User: The target is the crossover junction endodeoxyribonuclease RusA from Fastidiosibacteraceae: MQYAFTTDYPPSVNNLYVTTKSGKKCLSKRHVKFRNQLYFDAVEQCGRVIKPITGDAKLIVLLSPPDNRVRDVDNALKSLFDGIKKARMINDDSQIKTLYVRMLAKKRGGSCSVKIKAIGASEHD

The starting nanobody, numbered sequentially, is: QVQLQESGGGLVQAGGSLRLSCAGSGRNLSTYAMAWFRQAPGKEREFVSSISADGSQTVYRDSVKGRFTIARDNAANAVYLQMNSLKPEDTAVYYCAARNRSESSLYWGQGTQVTVSS

Co-folded model of the target and the binder:
Amino acid sequence: MQYAFTTDYPPSVNNLYVTTKSGKKCLSKRHVKFRNQLYFDAVEQCGRVIKPITGDAKLIVLLSPPDNRVRDVDNALKSLFDGIKKARMINDDSQIKTLYVRMLAKKRGGSCSVKIKAIGASEHD
Amino acid sequence: QVQLQESGGGLVQAGGSLRLSCAGSGRNLSTYAMAWFRQAPGKEREFVSSISADGSQTVYRDSVKGRFTIARDNAANAVYLQMNSLKPEDTAVYYCAARNRSESSLYWGQGTQVTVSS
């Protein structure tokens, strides 16, 4: 079982939560926007009922940043993992046993290519 | 910059039909992929249907396939969801969404309530 799609560059974990005037921590507007965008992109590009991978999974991430600023490769991952769970591609982050992440050359607007598959699955899908 | 307004929701008996409309303003929707999502109380939002910007590709959630039809009318700057053979499980707030990945944009409407009574 395998899913592949392209979405926006994930926002940095450093801006994940904001504090409301009542003192509650809420997901920032940027993260809510990203999660919804990822969900739309995943469902549209997969074109089918999303069934969670229930066993161990491999995740491949290619990041095209929107500019040349120095970025840690891992800063985008928390938002991305959350989005993948909300799209119901996995049930829990602990299922990801192999992670490949590469920062590519910049691309206007930024993008993120995602492939997630069950460990041991055939590549014929 | 894009505003989306849903209409056409309401109360209907099981087996009935409704037609939802999503009117766009601010910009032409012709470059946007469009989708309908729905959310029942206490449940997560779920995908219902989508249509590509040029109208050539449509996708349906399995549970609505054959009952619901998505269509777009770019001259009217609108997207529609024809819902036939409605079931109580279709009860939800229905949201229209517009997406253009080249612009990194996603817009949502405020939603329209659909209630299907048994």

Model: All structures and binding outcomes here are predictions, with no measured affinities behind them.

User: The binder's CDR3 has A97 against target F40, R99 salt-bridged to target D8 and D41, and R101 against D41. With A97Y+R99W+R101Y, is it predicted to become less sticky?

Model: No, about equally sticky, so the start remains the baseline. The pose differs, with all three new rings against target Y39, W99 also touching N36 and F40, and Y101 reaching R35 and K86. Aromatic packing may offset the lost salt bridges.

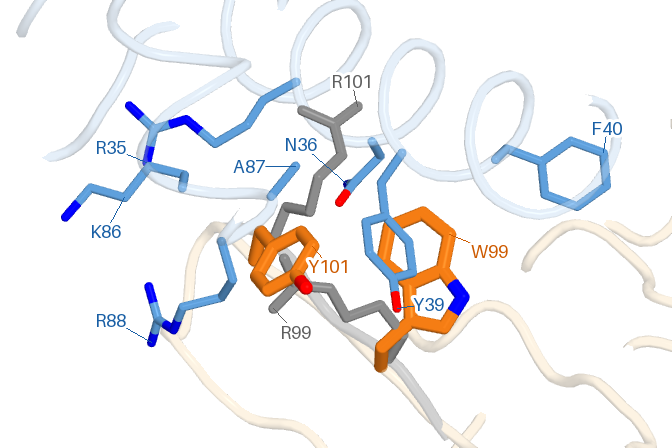
R101Y and R99W near target Y39 and F40, with the old binder laid onto the new pose (old side chains gray, new orange, target blue). The close-ups each come from a single predicted structure, whose polar contacts are dashed; the text goes by what most predictions agree on, which may be fewer bonds.

User: Binder A35 in CDR1 rests against target F40. Does A35R make a better binder in the predictions?

Model: No, a far worse one, with no reliable pose. A long, charged side chain probably cannot fit where a methyl group meets the phenyl ring.

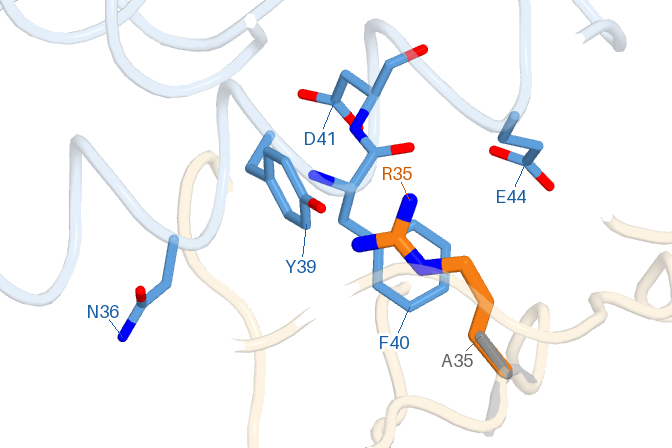
A35R overlaid on the baseline pose near target Y39 and F40.

User: Binder A33 in CDR1 and A97 both contact target F40, while S105 in CDR3 grazes target Q37. A33P+A97V+S105R: keep or toss?

Model: Keep; predicted binding improves, and this becomes the baseline. P33 touches target F40 and E44, V97 stays on F40, and R105 only brushes D8 and Q37. Binder R101 loses its packing on target D41. Slightly larger nonpolar groups may enclose F40 better, though no single replacement can be credited.

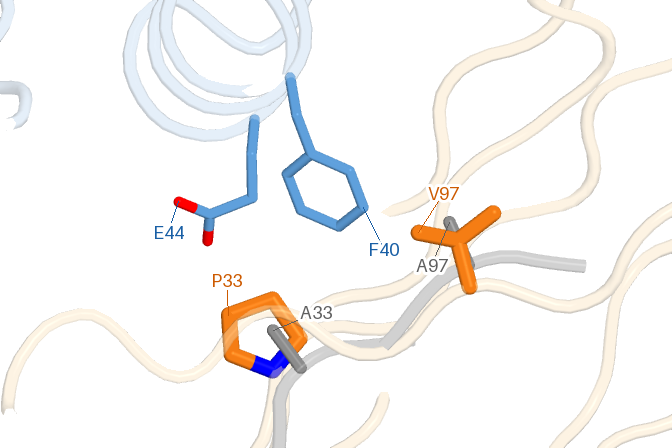
A33P and A97V beside target F40 and E44.

User: Binder S52 in CDR2 grazes target E44, and R101 grazes target T6, D41 and Q45. Binder L106 in CDR3 lies against target N36, Q37 and F40. Would ordering S52M+R101N+L106Y give me a better predicted binder?

Model: No, a much worse one, without a dependable pose. Tyrosine may crowd the target helix, and asparagine removes a positive charge near an acidic patch, but the effects cannot be separated.

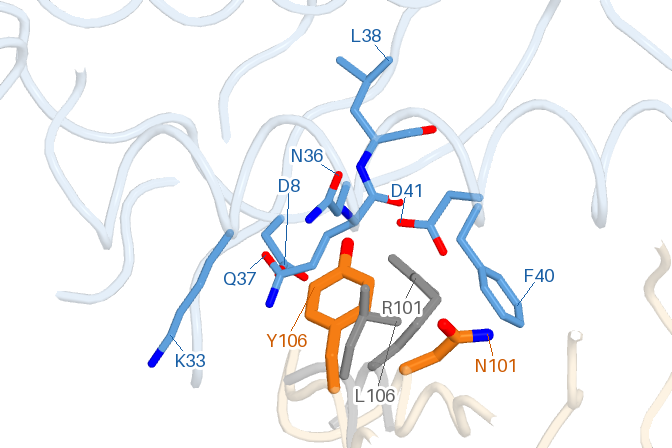
L106Y and R101N overlaid on the baseline pose near target Q37, F40 and D41.

User: Binder A35, V97 and L106 all touch target F40. With A35Q+V97F+L106E, is the binder expected to be less sticky?

Model: Yes, far less, and no convincing pose emerges. Adding bulk, polarity and charge together probably spoils the nonpolar pocket around F40.

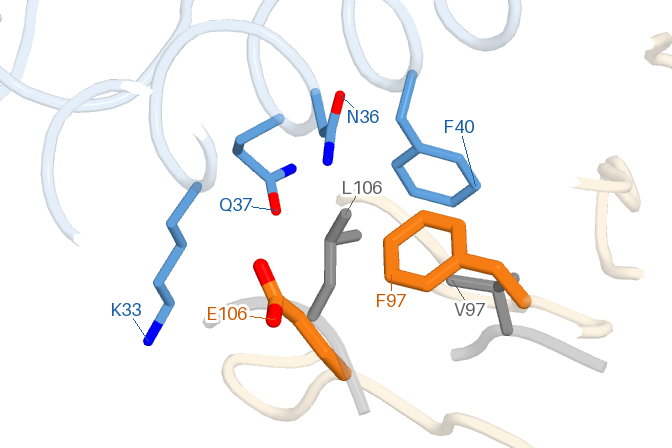
L106E and V97F near target N36, Q37 and F40.

User: Binder P33 touches target F40 and E44, A35 touches F40, and R99 pairs with D8 and D41. Does P33K+A35V+R99Q make a better binder?

Model: No, a far worse one is predicted. The pose shifts: K33 gains a salt bridge to target E44 but leaves F40, V35 has no stable contact, and Q99 only hydrogen-bonds to target D41. The binder's own E44 loses its salt bridge to target K86, and binder F47 and V59 come off target Y39 and V43, respectively. One new ion pair apparently cannot repay these losses.

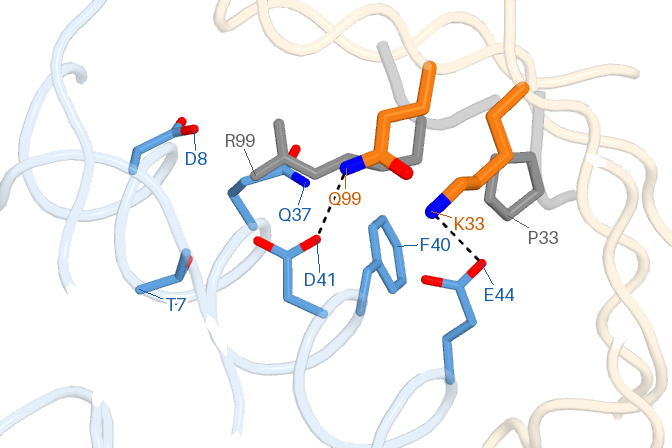
R99Q and P33K near target D8, F40, D41 and E44.

User: Binder P33 sits on target F40 and E44, its neighbor M34 skims F40, and L106 meets N36, Q37 and F40. P33Y+M34L+L106M: keep or toss?

Model: Toss; predicted binding worsens. All three positions touch the same target residues as before, so the contacts don't explain the drop.

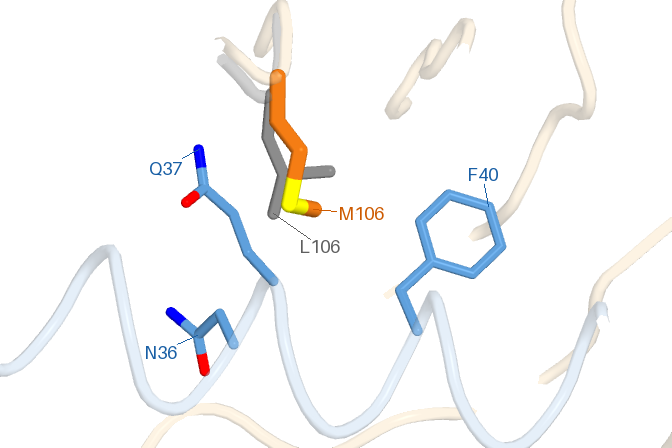
L106M beside target N36, Q37 and F40.

User: Binder V59 in CDR2 nestles against target V43, G47, R48 and V49. Binder R99 pairs with target D8 and D41, and L106 contacts N36, Q37 and F40. Would ordering V59A+R99S+L106R give me a better binder?

Model: No, it is predicted to be far worse, with no trustworthy pose. Shortening V59 and R99 likely sacrifices packing and salt bridges, while R106 brings charge close to target F40.

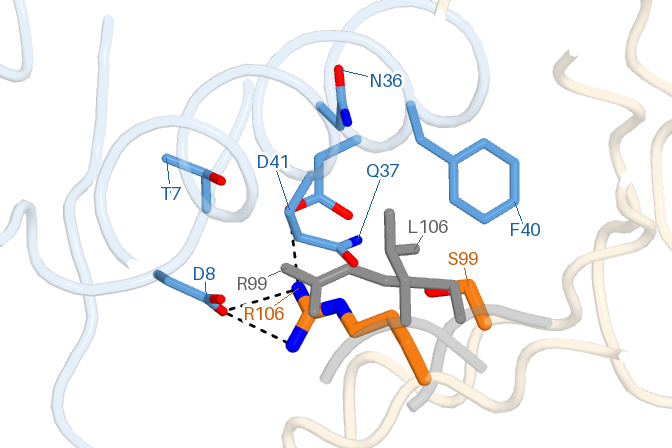
R99S and L106R near target D8, Q37, F40 and D41.

User: Binder R99 holds those salt bridges, R101 lightly touches target D41, and L106 lies on N36, Q37 and F40. With R99Y+R101F+L106I, does predicted stickiness fall?

Model: Yes, sharply, and the pose is uncertain. Losing both arginines beside the target's acids is a plausible cause. However, aromatics at both positions were tolerated in the first mutant's different pose, so context seems to matter.

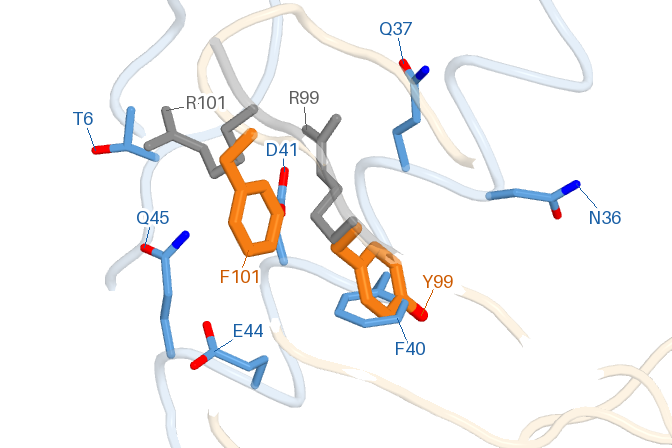
R99Y and R101F overlaid on the baseline pose near target F40, D41 and E44.

User: Binder S102 in CDR3 has no lasting target contact. Does S102A make a better binder?

Model: No, it is predicted to be about the same, and the baseline stays. Alanine makes no stable contact either, so the hydroxyl probably contributes little.

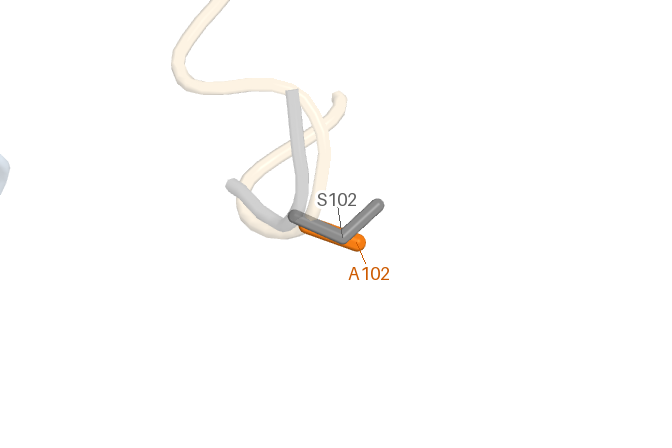
S102A, with no target residue close enough to draw.

User: Binder L106 contacts target N36, Q37 and F40. L106I alone: keep or toss?

Model: Keep; modelled binding improves, giving a new baseline. I106 packs only against target Q37, so contacts don't account for the gain. Its branching near the backbone might steady CDR3. The result also suggests that the arginine replacements drove the drop in R99Y+R101F+L106I.

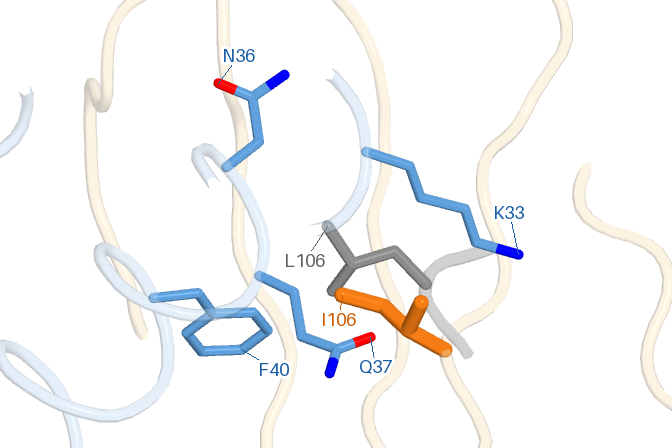
L106I near target N36, Q37 and F40.

User: Binder V59 lies against target V43, G47, R48 and V49. Would ordering V59E give me a better binder?

Model: No, a far worse one by prediction. E59 still touches target V43, G47 and R48 and hydrogen-bonds to the R48 backbone, but it loses V49 and forms no salt bridge. Partly burying a carboxylate in this nonpolar patch probably costs more than the hydrogen bond returns.

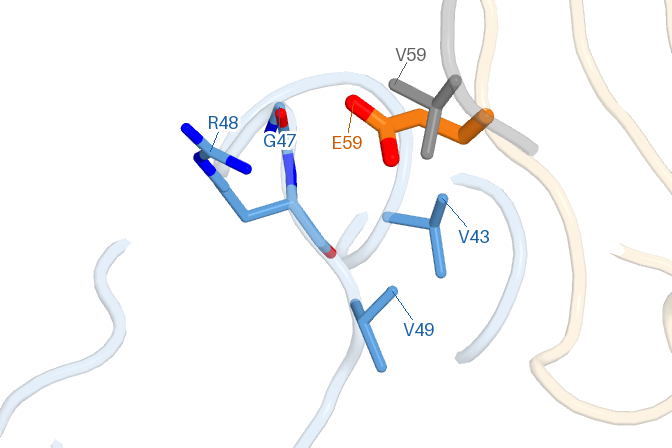
V59E beside target V43, G47, R48 and V49.

User: Binder V59 covers that patch, R99 pairs with target D8 and D41, and S104 in CDR3 hydrogen-bonds to the backbone of target G109 and G110. With V59A+R99S+S104Y, is the binder predicted to be less sticky?

Model: Yes, much less, with no credible pose. Tyrosine may be too large to approach the glycine loop. But V59A and R99S also appeared together in an earlier mutant that fell as far, so S104Y need not be responsible.

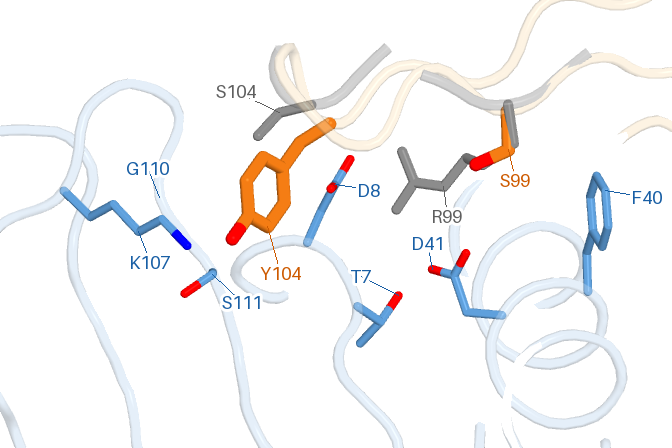
R99S and S104Y overlaid on the baseline pose near target D8, D41 and G110.

User: Binder S50 in CDR2 brushes target F40 and V43, V59 packs from V43 to V49, and R99 pairs with D8 and D41. Does S50D+V59T+R99P make a better binder?

Model: No, predicted binding is far worse and the pose is unresolved. Aspartate and threonine add polarity beside nonpolar target residues, while proline removes the salt bridges and may distort CDR3. Any of these could contribute.

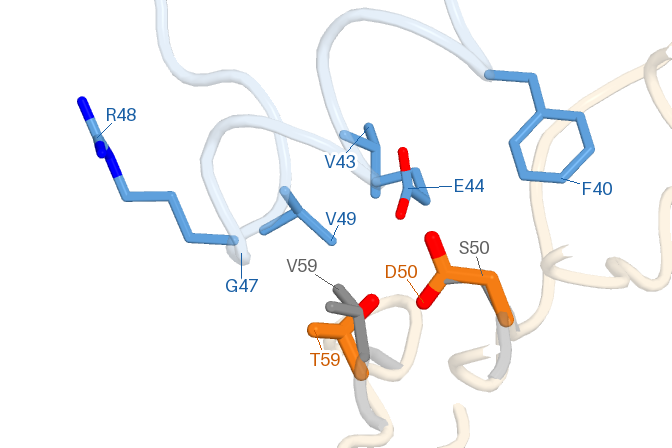
V59T and S50D overlaid on the baseline pose near target F40, V43 and V49.

User: Binder Q57 in CDR2 makes only glancing contact with target E44 and G47. Q57P: keep or toss?

Model: Keep; predicted binding improves, and it joins the baseline. P57 itself just skims target G47, but elsewhere binder S50 now packs on target F40, S52 hydrogen-bonds to target E44, and R101 returns to target D41. Proline may hold CDR2 in a shape that seats the binder better.

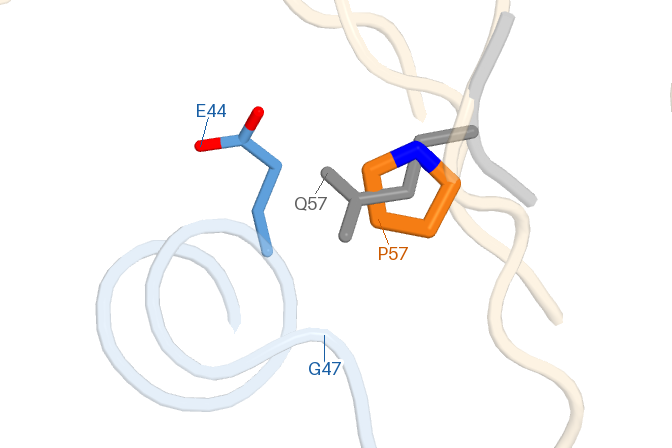
Q57P near target E44 and G47.

User: Which design is best overall?

Model: The one carrying A33P+Q57P+A97V+S105R+L106I, which has a confidently modelled interface and is predicted to bind far better than the start: QVQLQESGGGLVQAGGSLRLSCAGSGRNLSTYPMAWFRQAPGKEREFVSSISADGSPTVYRDSVKGRFTIARDNAANAVYLQMNSLKPEDTAVYYCVARNRSESRIYWGQGTQVTVSS

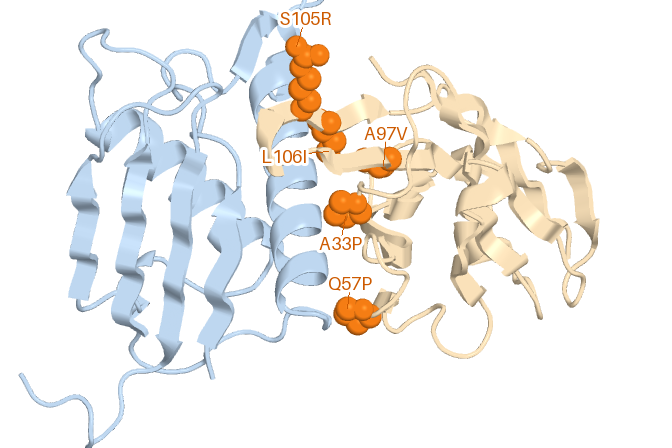
The final complex, with the target pale blue, the binder pale orange and side chains that differ from the start as orange spheres.

User: What does this target want from a binder?

Model: The predictions favor a pocket of compact side chains around target F40, formed by binder P33, A35, S50 and V97 alongside framework F37. Nonpolar V59 suits the patch at target V43 and V49, and binder F47 covers target Y39 and V43.

Charge is favored at the edges. Binder R99 pairs with target D8 and D41, R101 with target D41 and E44, and the binder's own E44 with target R35 and K86. Small hydrogen-bonding residues fit at binder S52, facing target E44, and S104, facing the glycine loop. Proline at binder position 57 and isoleucine at 106 each improve predicted binding on their own, perhaps by shaping the loops.

The clearest things to avoid are arginine at binder position 35 and glutamate at 59. The predictions also discourage adding bulk or polarity to the F40 pocket and replacing R99 in this pose, though that evidence comes from combined replacements.